The binding site on ChaB, a cation transport regulator from Bosea psychrotolerans, mixes acidic, basic and aromatic side chains across helices and loops. A nanobody has to cover the nonpolar parts while finding partners for any polar groups it takes out of water. All structures and binding effects described here are computed, not measured.

Target: MPYRLLEDLPESVRAHLPPHAQEIYRAAFNSAWANYSDENGQRHEERAHRVAWAAVKHKYRKEGAAWVAR

Starting nanobody: QVQLQESGGGLVQAGGSLRLSCAASGSTSNIYSMGWYRQAPGKEREFVATILRRGSTYYADSVKGRFTISRDNAKNTVYLQMNSLKPEDTAVYYCAVLSLDFSSGAGVTKYWGQGTQVTVSS

The predicted pose of the binder on its target:
């Protein structure tokens, strides 16, 4: 499901990522969701979450309890 | 870590019904979606149904109208009500859970149950 607003993101994303990382997550998720093709006729939401997570990790790293820009 | 306990499989005649259950335990606060997959002998594992934390549901075309997925968030349990069963539904059914854990840094993790056999005789 594409996310229109930051507040629509999953709770773990909202609670633990800084706002700019949340924007990266949302944009990457929505892009992957739009480009996905499922030959079984289903969307693979897992793939979109994995793409979004990878995009965040490209720009952010975990430092103690927080995610900080690289 | 999430542990999954499946139940409810068995032998049933065509046209019959079964209800599968899968209870999740462990680090369940990060569960995003719960669902079911199945694998028939000699075939690849295929998607059956998924339900999100907020209640949205998705079904494979082959089961739409016959199967209903539901979840009890308080018990962290997902159910699959299977009606109008056909011999083609014969498979091992696997519970699957998608967890989003950004607090620990584990990220996106999928957990699988050990499977429960469903056999539909004609």
């Amino acid at each position: 499901m594409p996310y229109r607003l930051l507040e629509d993101l999953p709770e773990s994303v909202r609670a633990h990522l800084p706002p700019h990382a949340q924007e990266i997550y949302r944009a990457a998720f929505n892009s992957a969701w739009a480009n996905y093709s499922d030959e079984n006729g289903q969307r693979h939401e897992e793939r979109a979450h994995r793409v979004a997570w990878a995009a965040v990790k490209h720009k952010y790293r975990k430092e103690g309890a927080a995610w900080v820009a690289r | 870590q999430v542990q999954l306990q499946e139940s409810g499989g068995g032998l049933v005649q065509a046209g019959g019904s079964l209800r599968l259950s899968c209870a999740a335990s462990g680090s369940t606060s990060n569960i995003y979606s719960m669902g079911w997959y199945r694998q028939a002998p000699g075939k690849e594992r295929e998607f059956v149904a998924t339900i999100l934390r907020r209640g949205s549901t998705y079904y494979a075309d082959s089961v739409k109208g016959r199967f209903t997925i539901s979840r009890d968030n308080a018990k962290n349990t997902v159910y699959l009500q299977m009606n109008s069963l056909k011999p083609e539904d014969t498979a091992v059914y696997y519970c699957a859970v998608l967890s989003l854990d950004f607090s620990s840094g584990a990220g996106v993790t999928k957990y699988w149950g050990q499977g429960t056999q469903v056999t539909v005789s004609s």

Residues are numbered sequentially along each chain, not by an antibody scheme.

## Variant 1

The predicted effect of G107D+K110W on the starting design's binding is strongly unfavorable. In CDR3, Gly107 originally grazes target Trp53 and Lys110 forms a salt bridge with target Glu46. Tryptophan cannot keep that bridge, but the variant has no reliable pose, so the cause is uncertain.

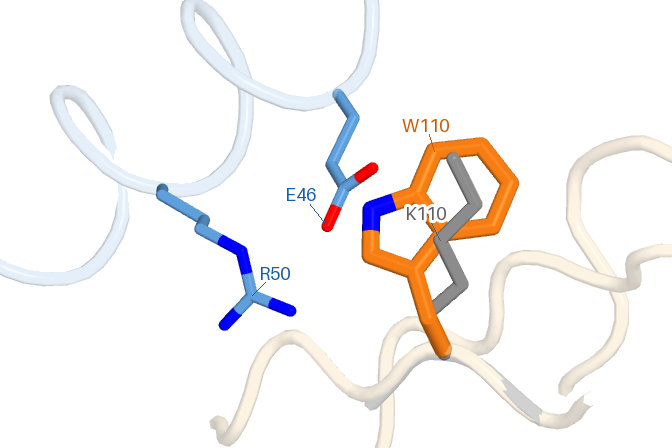
K110W laid onto the earlier pose near target Glu46 and Arg50, with the old side chain gray, the new orange and target residues blue. Throughout, dashed lines are the polar contacts of just the one model drawn; only those that persist from model to model count as bonds in the text.

## Variant 2

When Y32V+Y58G is introduced, predicted binding improves greatly, and both mutations are kept. In CDR1, Val32 gives up tyrosine's hydrogen bonds to target Tyr3, Glu45 and His49 but still rests against Pro10 and His49. In CDR2, Gly58 drops a contact with target Met1. The binder shifts, and its Ser33 and Ala96 gain hydrogen bonds to target Gln42. Removing one or both rings may permit this seating.

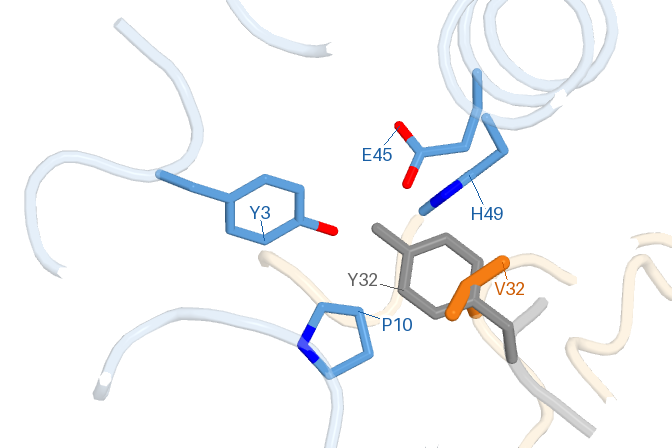
Y32V with target Tyr3, Pro10, Glu45 and His49.

## Variant 3

L52V+L100N produces much weaker modelled binding than the best design so far. In CDR2, the shorter Val52 nearly loses target Glu45. In CDR3, Asn100 trades leucine's packing on target Pro10, Ser12 and His49 for a hydrogen bond to Tyr25, probably poor compensation.

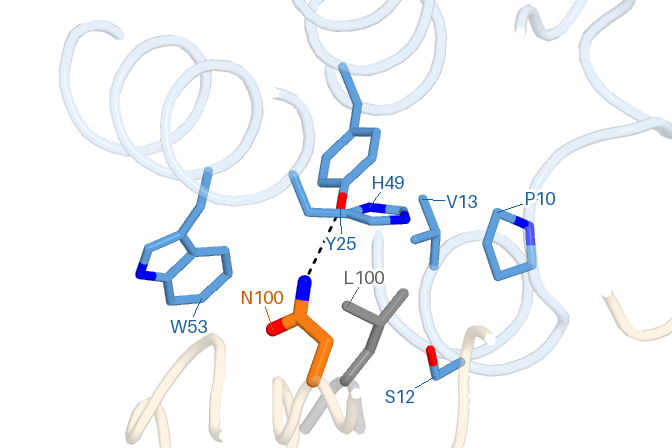
L100N with target Pro10, Ser12, Val13, Tyr25, His49 and Trp53.

## Variant 4

The computed effect of N30S+A106D is favorable, and both carry forward. Ser30 in CDR1 preserves a hydrogen bond to target Ser12. In CDR3, Ala106 only skims target Trp53, whereas Asp106 forms a salt bridge with target Arg50. That pairing plausibly helps, though neither mutation is tested alone.

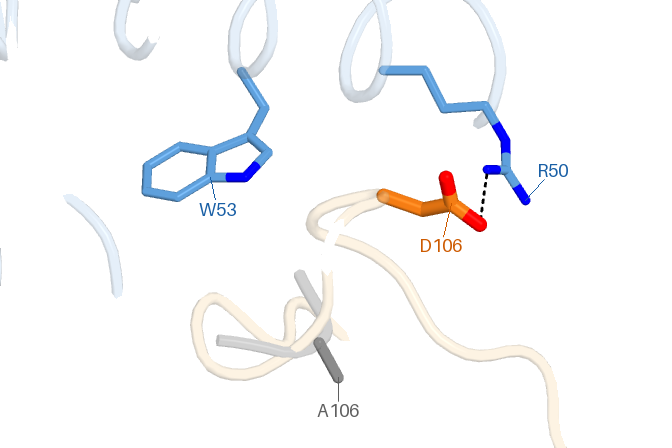
A106D with target Arg50 and Trp53, the old binder laid onto the new pose.

## Variant 5

Adding G35L+G107D to the best design so far sharply weakens predicted binding. Asp107 pairs with target Arg50, but position 35 in CDR1 merely swaps a faint contact with target Gln42 for one with Glu45. The pose moves, perhaps to accommodate the new side chains, and binder Ser33 loses its bonds to target Gln42.

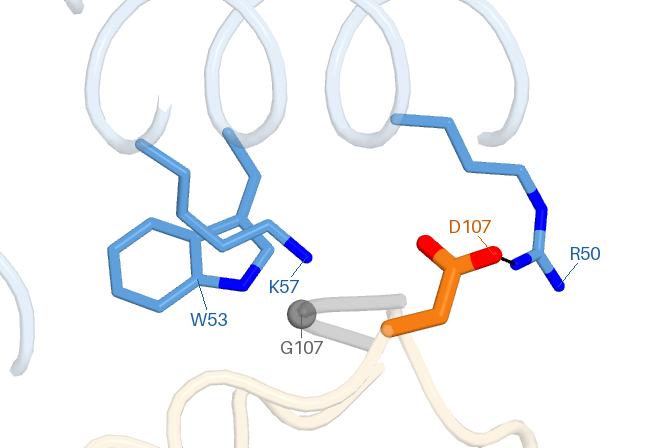
G107D with target Arg50, Trp53 and Lys57.

## Variant 6

S104Y+D106Y gives far weaker computed binding. Tyr106 forfeits the bridge to target Arg50 and only brushes Trp53, while binder position 104 goes from grazing target Trp53 to grazing Lys62. Neither CDR3 ring appears to find useful packing.

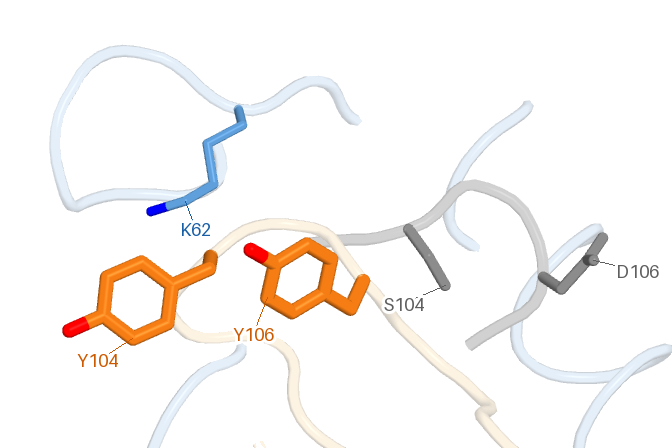
S104Y+D106Y with target Lys62, the old binder laid onto the new pose.

## Variant 7

For S33G+V108T, the predicted effect is unfavorable. Gly33 in CDR1 loses serine's hydrogen bonds to target Gln42. In CDR3, Thr108 loosens valine's packing against target His49 and Arg50. Threonine is similar in size, so its polarity may be the difficulty there.

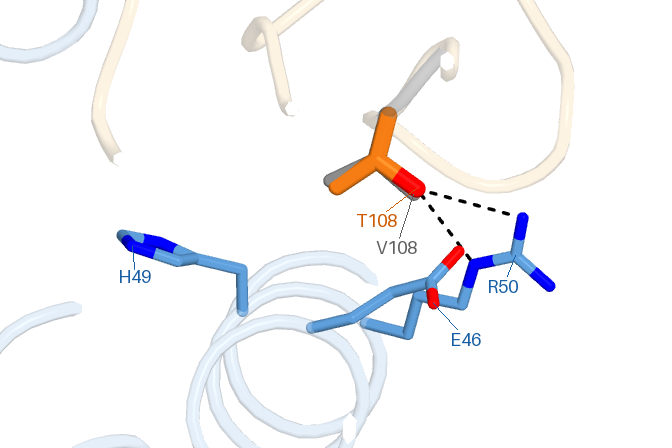
V108T with target Glu46, His49 and Arg50.

## Variant 8

With S30N+R54S introduced, modelled binding falls steeply. Arg54 in CDR2 lies against target Pro2, Tyr3 and Phe29, hydrogen-bonds to Tyr3 and pairs with Glu45. Serine keeps none of this, which likely matters more than Asn30 exchanging a hydrogen bond for packing at target Ser12.

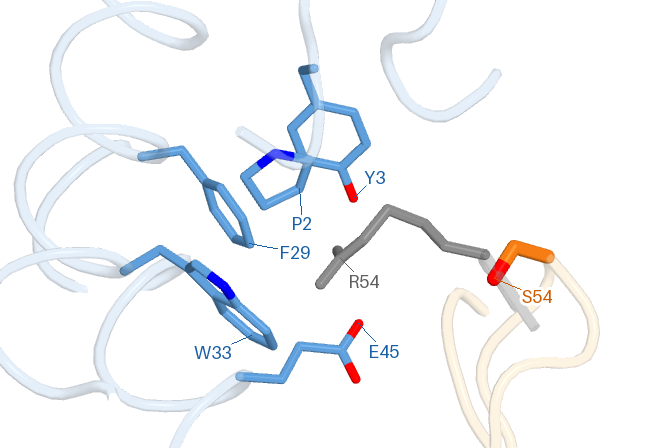
R54S with target Pro2, Tyr3, Phe29, Trp33 and Glu45.

## Variant 9

S30A+G105P yields tighter predicted binding and becomes the best design so far. Ala30 loses the hydrogen bond to target Ser12, and Pro105 retains glycine's backbone bond to target Lys57. These contacts do not explain the gain, though proline may stiffen CDR3 in a suitable shape.

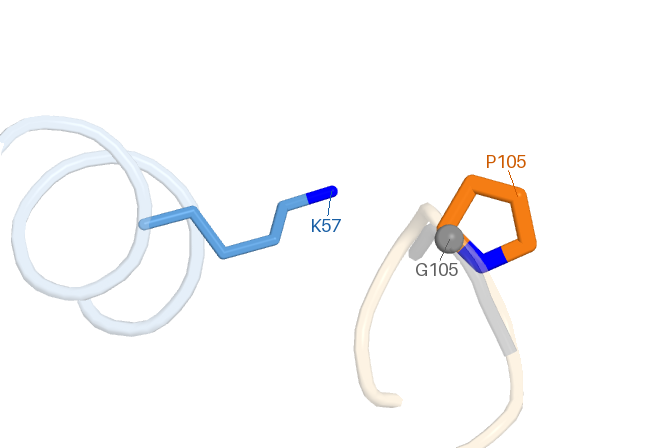
G105P with target Lys57.

## Variant 10

The modelled effect of S33G+R54P is very unfavorable. Gly33 again sheds the bonds to target Gln42. Pro54, short and uncharged, touches target Tyr3 but lacks arginine's other contacts, including the bridge to Glu45.

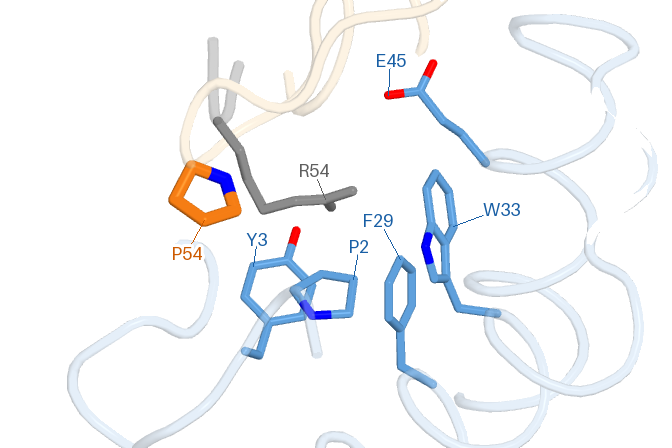
R54P with target Pro2, Tyr3, Phe29, Trp33 and Glu45.

## Variant 11

When V32Q+L100S is introduced, computed binding weakens greatly. Val32 and Leu100 both cover target Pro10 and His49. Gln32 keeps only the proline contact, and Ser100 just hydrogen-bonds to target Ser12, suggesting that this patch prefers hydrocarbon.

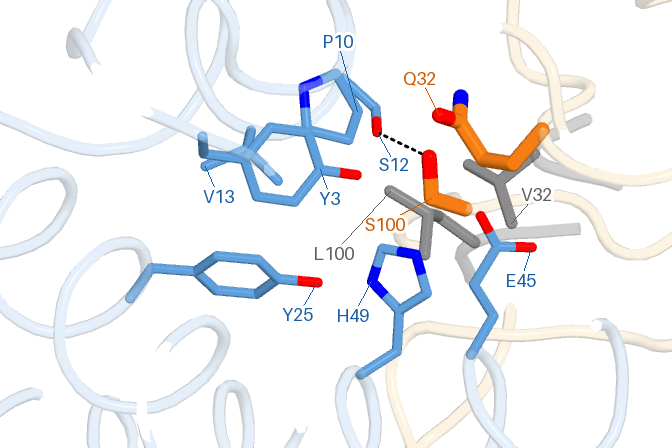
V32Q+L100S with target Tyr3, Pro10, Ser12, Val13, Tyr25, Glu45 and His49.

## Variant 12

L52P+G107D produces much weaker predicted binding. Asp107 gains packing on target Trp53 and a salt bridge to Lys57, but Pro52 surrenders leucine's fit against target Trp33 and Glu45. Binder Arg54 also loses contacts, so proline may distort CDR2.

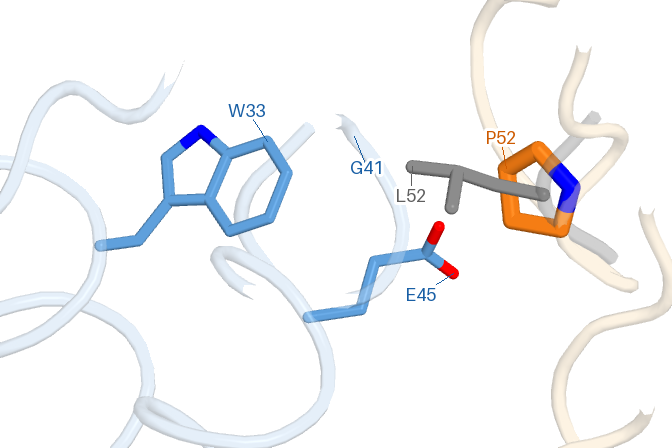
L52P with target Trp33, Gly41 and Glu45.

## Variant 13

The prediction for V32D+L100I is strongly unfavorable. Ile100 keeps leucine's partners, and Asp32 adds hydrogen bonds to target Tyr3 and His49. Yet the binder shifts and its Ser33 loses both bonds to target Gln42, possibly because the new negative charge sits poorly near target Glu45.

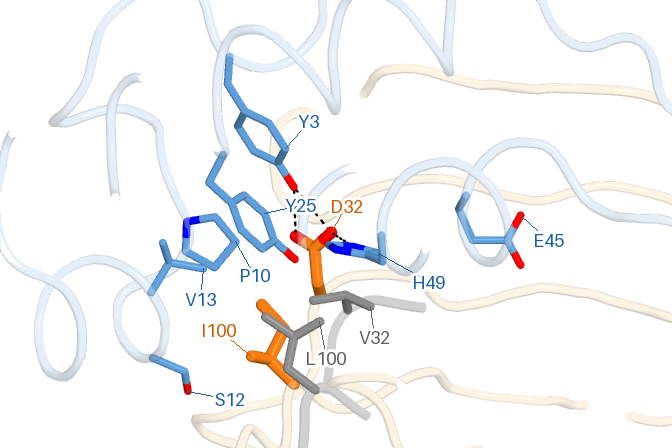
V32D+L100I with target Tyr3, Pro10, Ser12, Val13, Tyr25, Glu45 and His49.

## Variant 14

Introducing L52I+L100F greatly reduces modelled binding. Ile52 holds target Glu45 but loses Trp33. Phe100 adds target Val13 to leucine's contacts, while binder Val32 comes off target Pro10. Both replacements are hydrophobic, so shape seems to matter too.

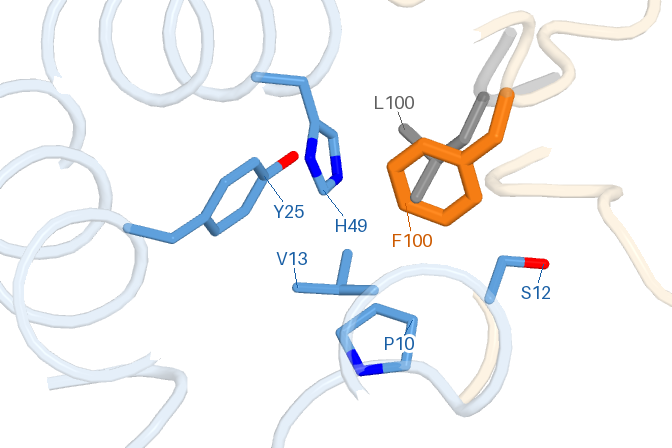
L100F with target Pro10, Ser12, Val13, Tyr25 and His49.

## Variant 15

S33R+A96M results in far weaker computed binding. Arg33 forms salt bridges with target Glu45 and Glu46, but both positions lose their hydrogen bonds to Gln42, and Met96 in CDR3 has no lasting contact. Small residues may fit better here.

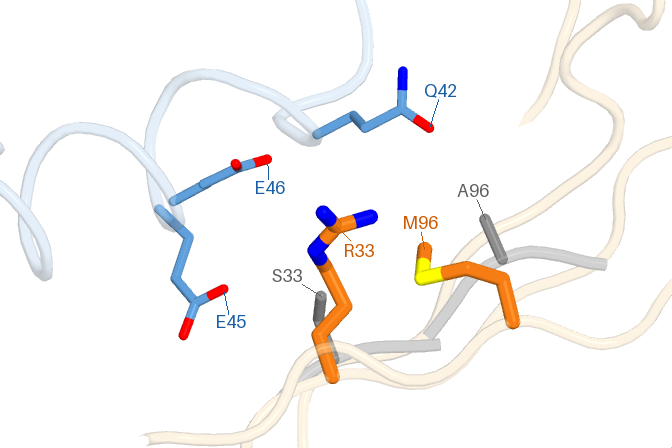
S33R+A96M with target Gln42, Glu45 and Glu46.

## Variant 16

The expected effect of L52A+P105G is unfavorable. Ala52 loses target Trp33 and scarcely reaches Glu45, while Gly105 keeps the backbone bond to target Lys57. Lost packing, a more flexible loop or both could be responsible.

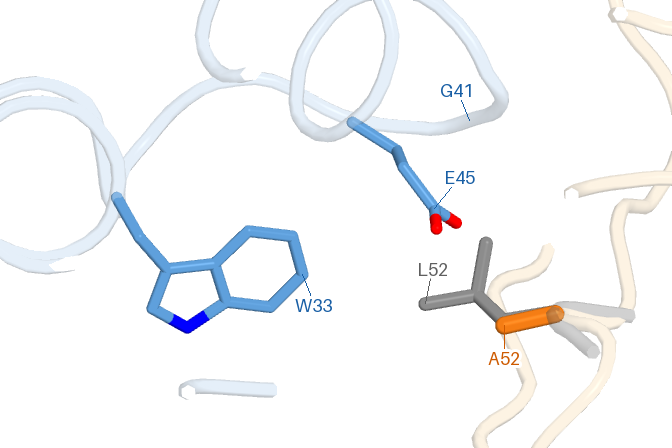
L52A with target Trp33, Gly41 and Glu45.

## Variant 17

When L100Q+V108L enters the best design so far, predicted binding drops sharply. Gln100 hydrogen-bonds to target Ser12 and Tyr25 but leaves His49. The larger Leu108 adds target Glu46 to valine's contacts. These gains may not offset hydrogen bonds lost elsewhere, to target Tyr3, Asn40 and Gln42.

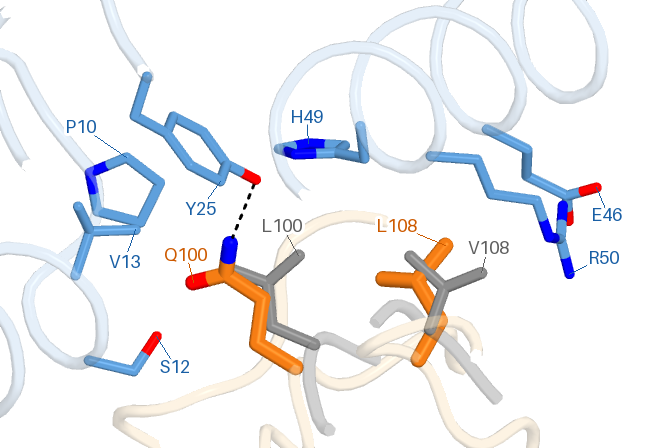
L100Q+V108L with target Pro10, Ser12, Val13, Tyr25, Glu46, His49 and Arg50.

## Variant 18

R54S+L100I gives much weaker modelled binding. Ser54 again abandons all of arginine's contacts, and Ile100 exchanges target Pro10 for Val13. The missing arginine is the likelier cause, though it is not isolated.

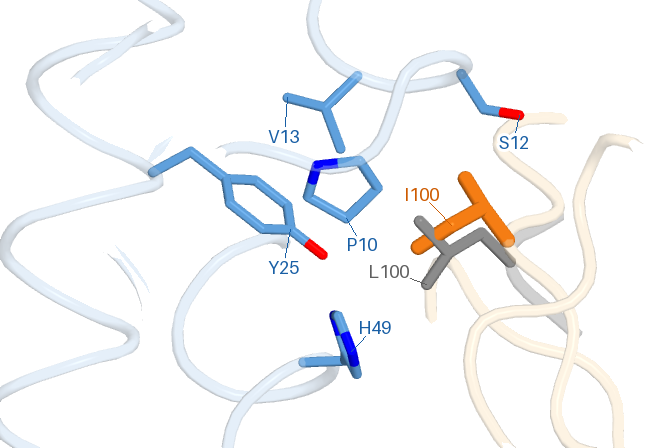
L100I with target Pro10, Ser12, Val13, Tyr25 and His49.

## What ChaB asks of a binder

The best design overall is variant 9, which carries N30A+Y32V+Y58G+G105P+A106D and is predicted to bind far better than the start.

Final nanobody: QVQLQESGGGLVQAGGSLRLSCAASGSTSAIVSMGWYRQAPGKEREFVATILRRGSTGYADSVKGRFTISRDNAKNTVYLQMNSLKPEDTAVYYCAVLSLDFSSPDGVTKYWGQGTQVTVSS

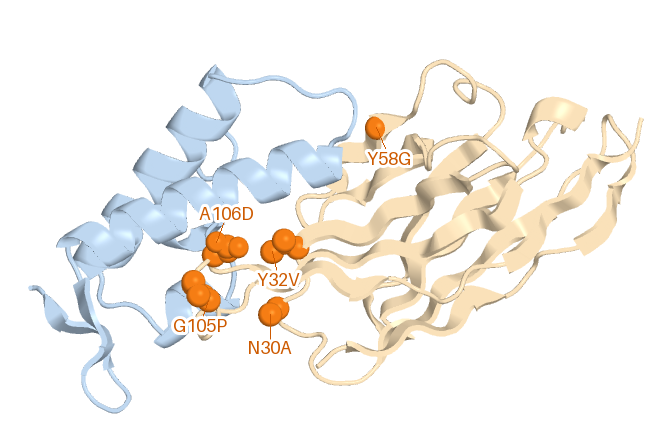
The final complex, with the target pale blue, the binder pale orange and side chains that differ from the start as orange spheres.

Because mutations come in pairs, preferences at single positions are inferences. The predictions favor closely fitted hydrophobic side chains: Val32 and Leu100 over target Pro10 and His49, Leu52 against target Trp33 and Glu45, and Val108 on target His49 and Arg50. Binder Phe102, never mutated, covers target Ser12, Val13, Tyr25 and Trp53.

Among polar contacts, they favor a long, positive Arg54 reaching target Tyr3 and Glu45, and an acidic Asp106 facing target Arg50, perhaps steadied by binder Pro105. They also favor small Ser33 and Ala96, which join binder Tyr37 and Lys110 in hydrogen-bonding to target Gln42.

The predictions argue against polar replacements at binder positions 32, 100 and 108, reshaping Leu52 or Leu100, removing Arg54, adding bulk around target Gln42, and placing aspartate at binder position 107. They favor a new salt bridge only where the existing packing and hydrogen bonds survive.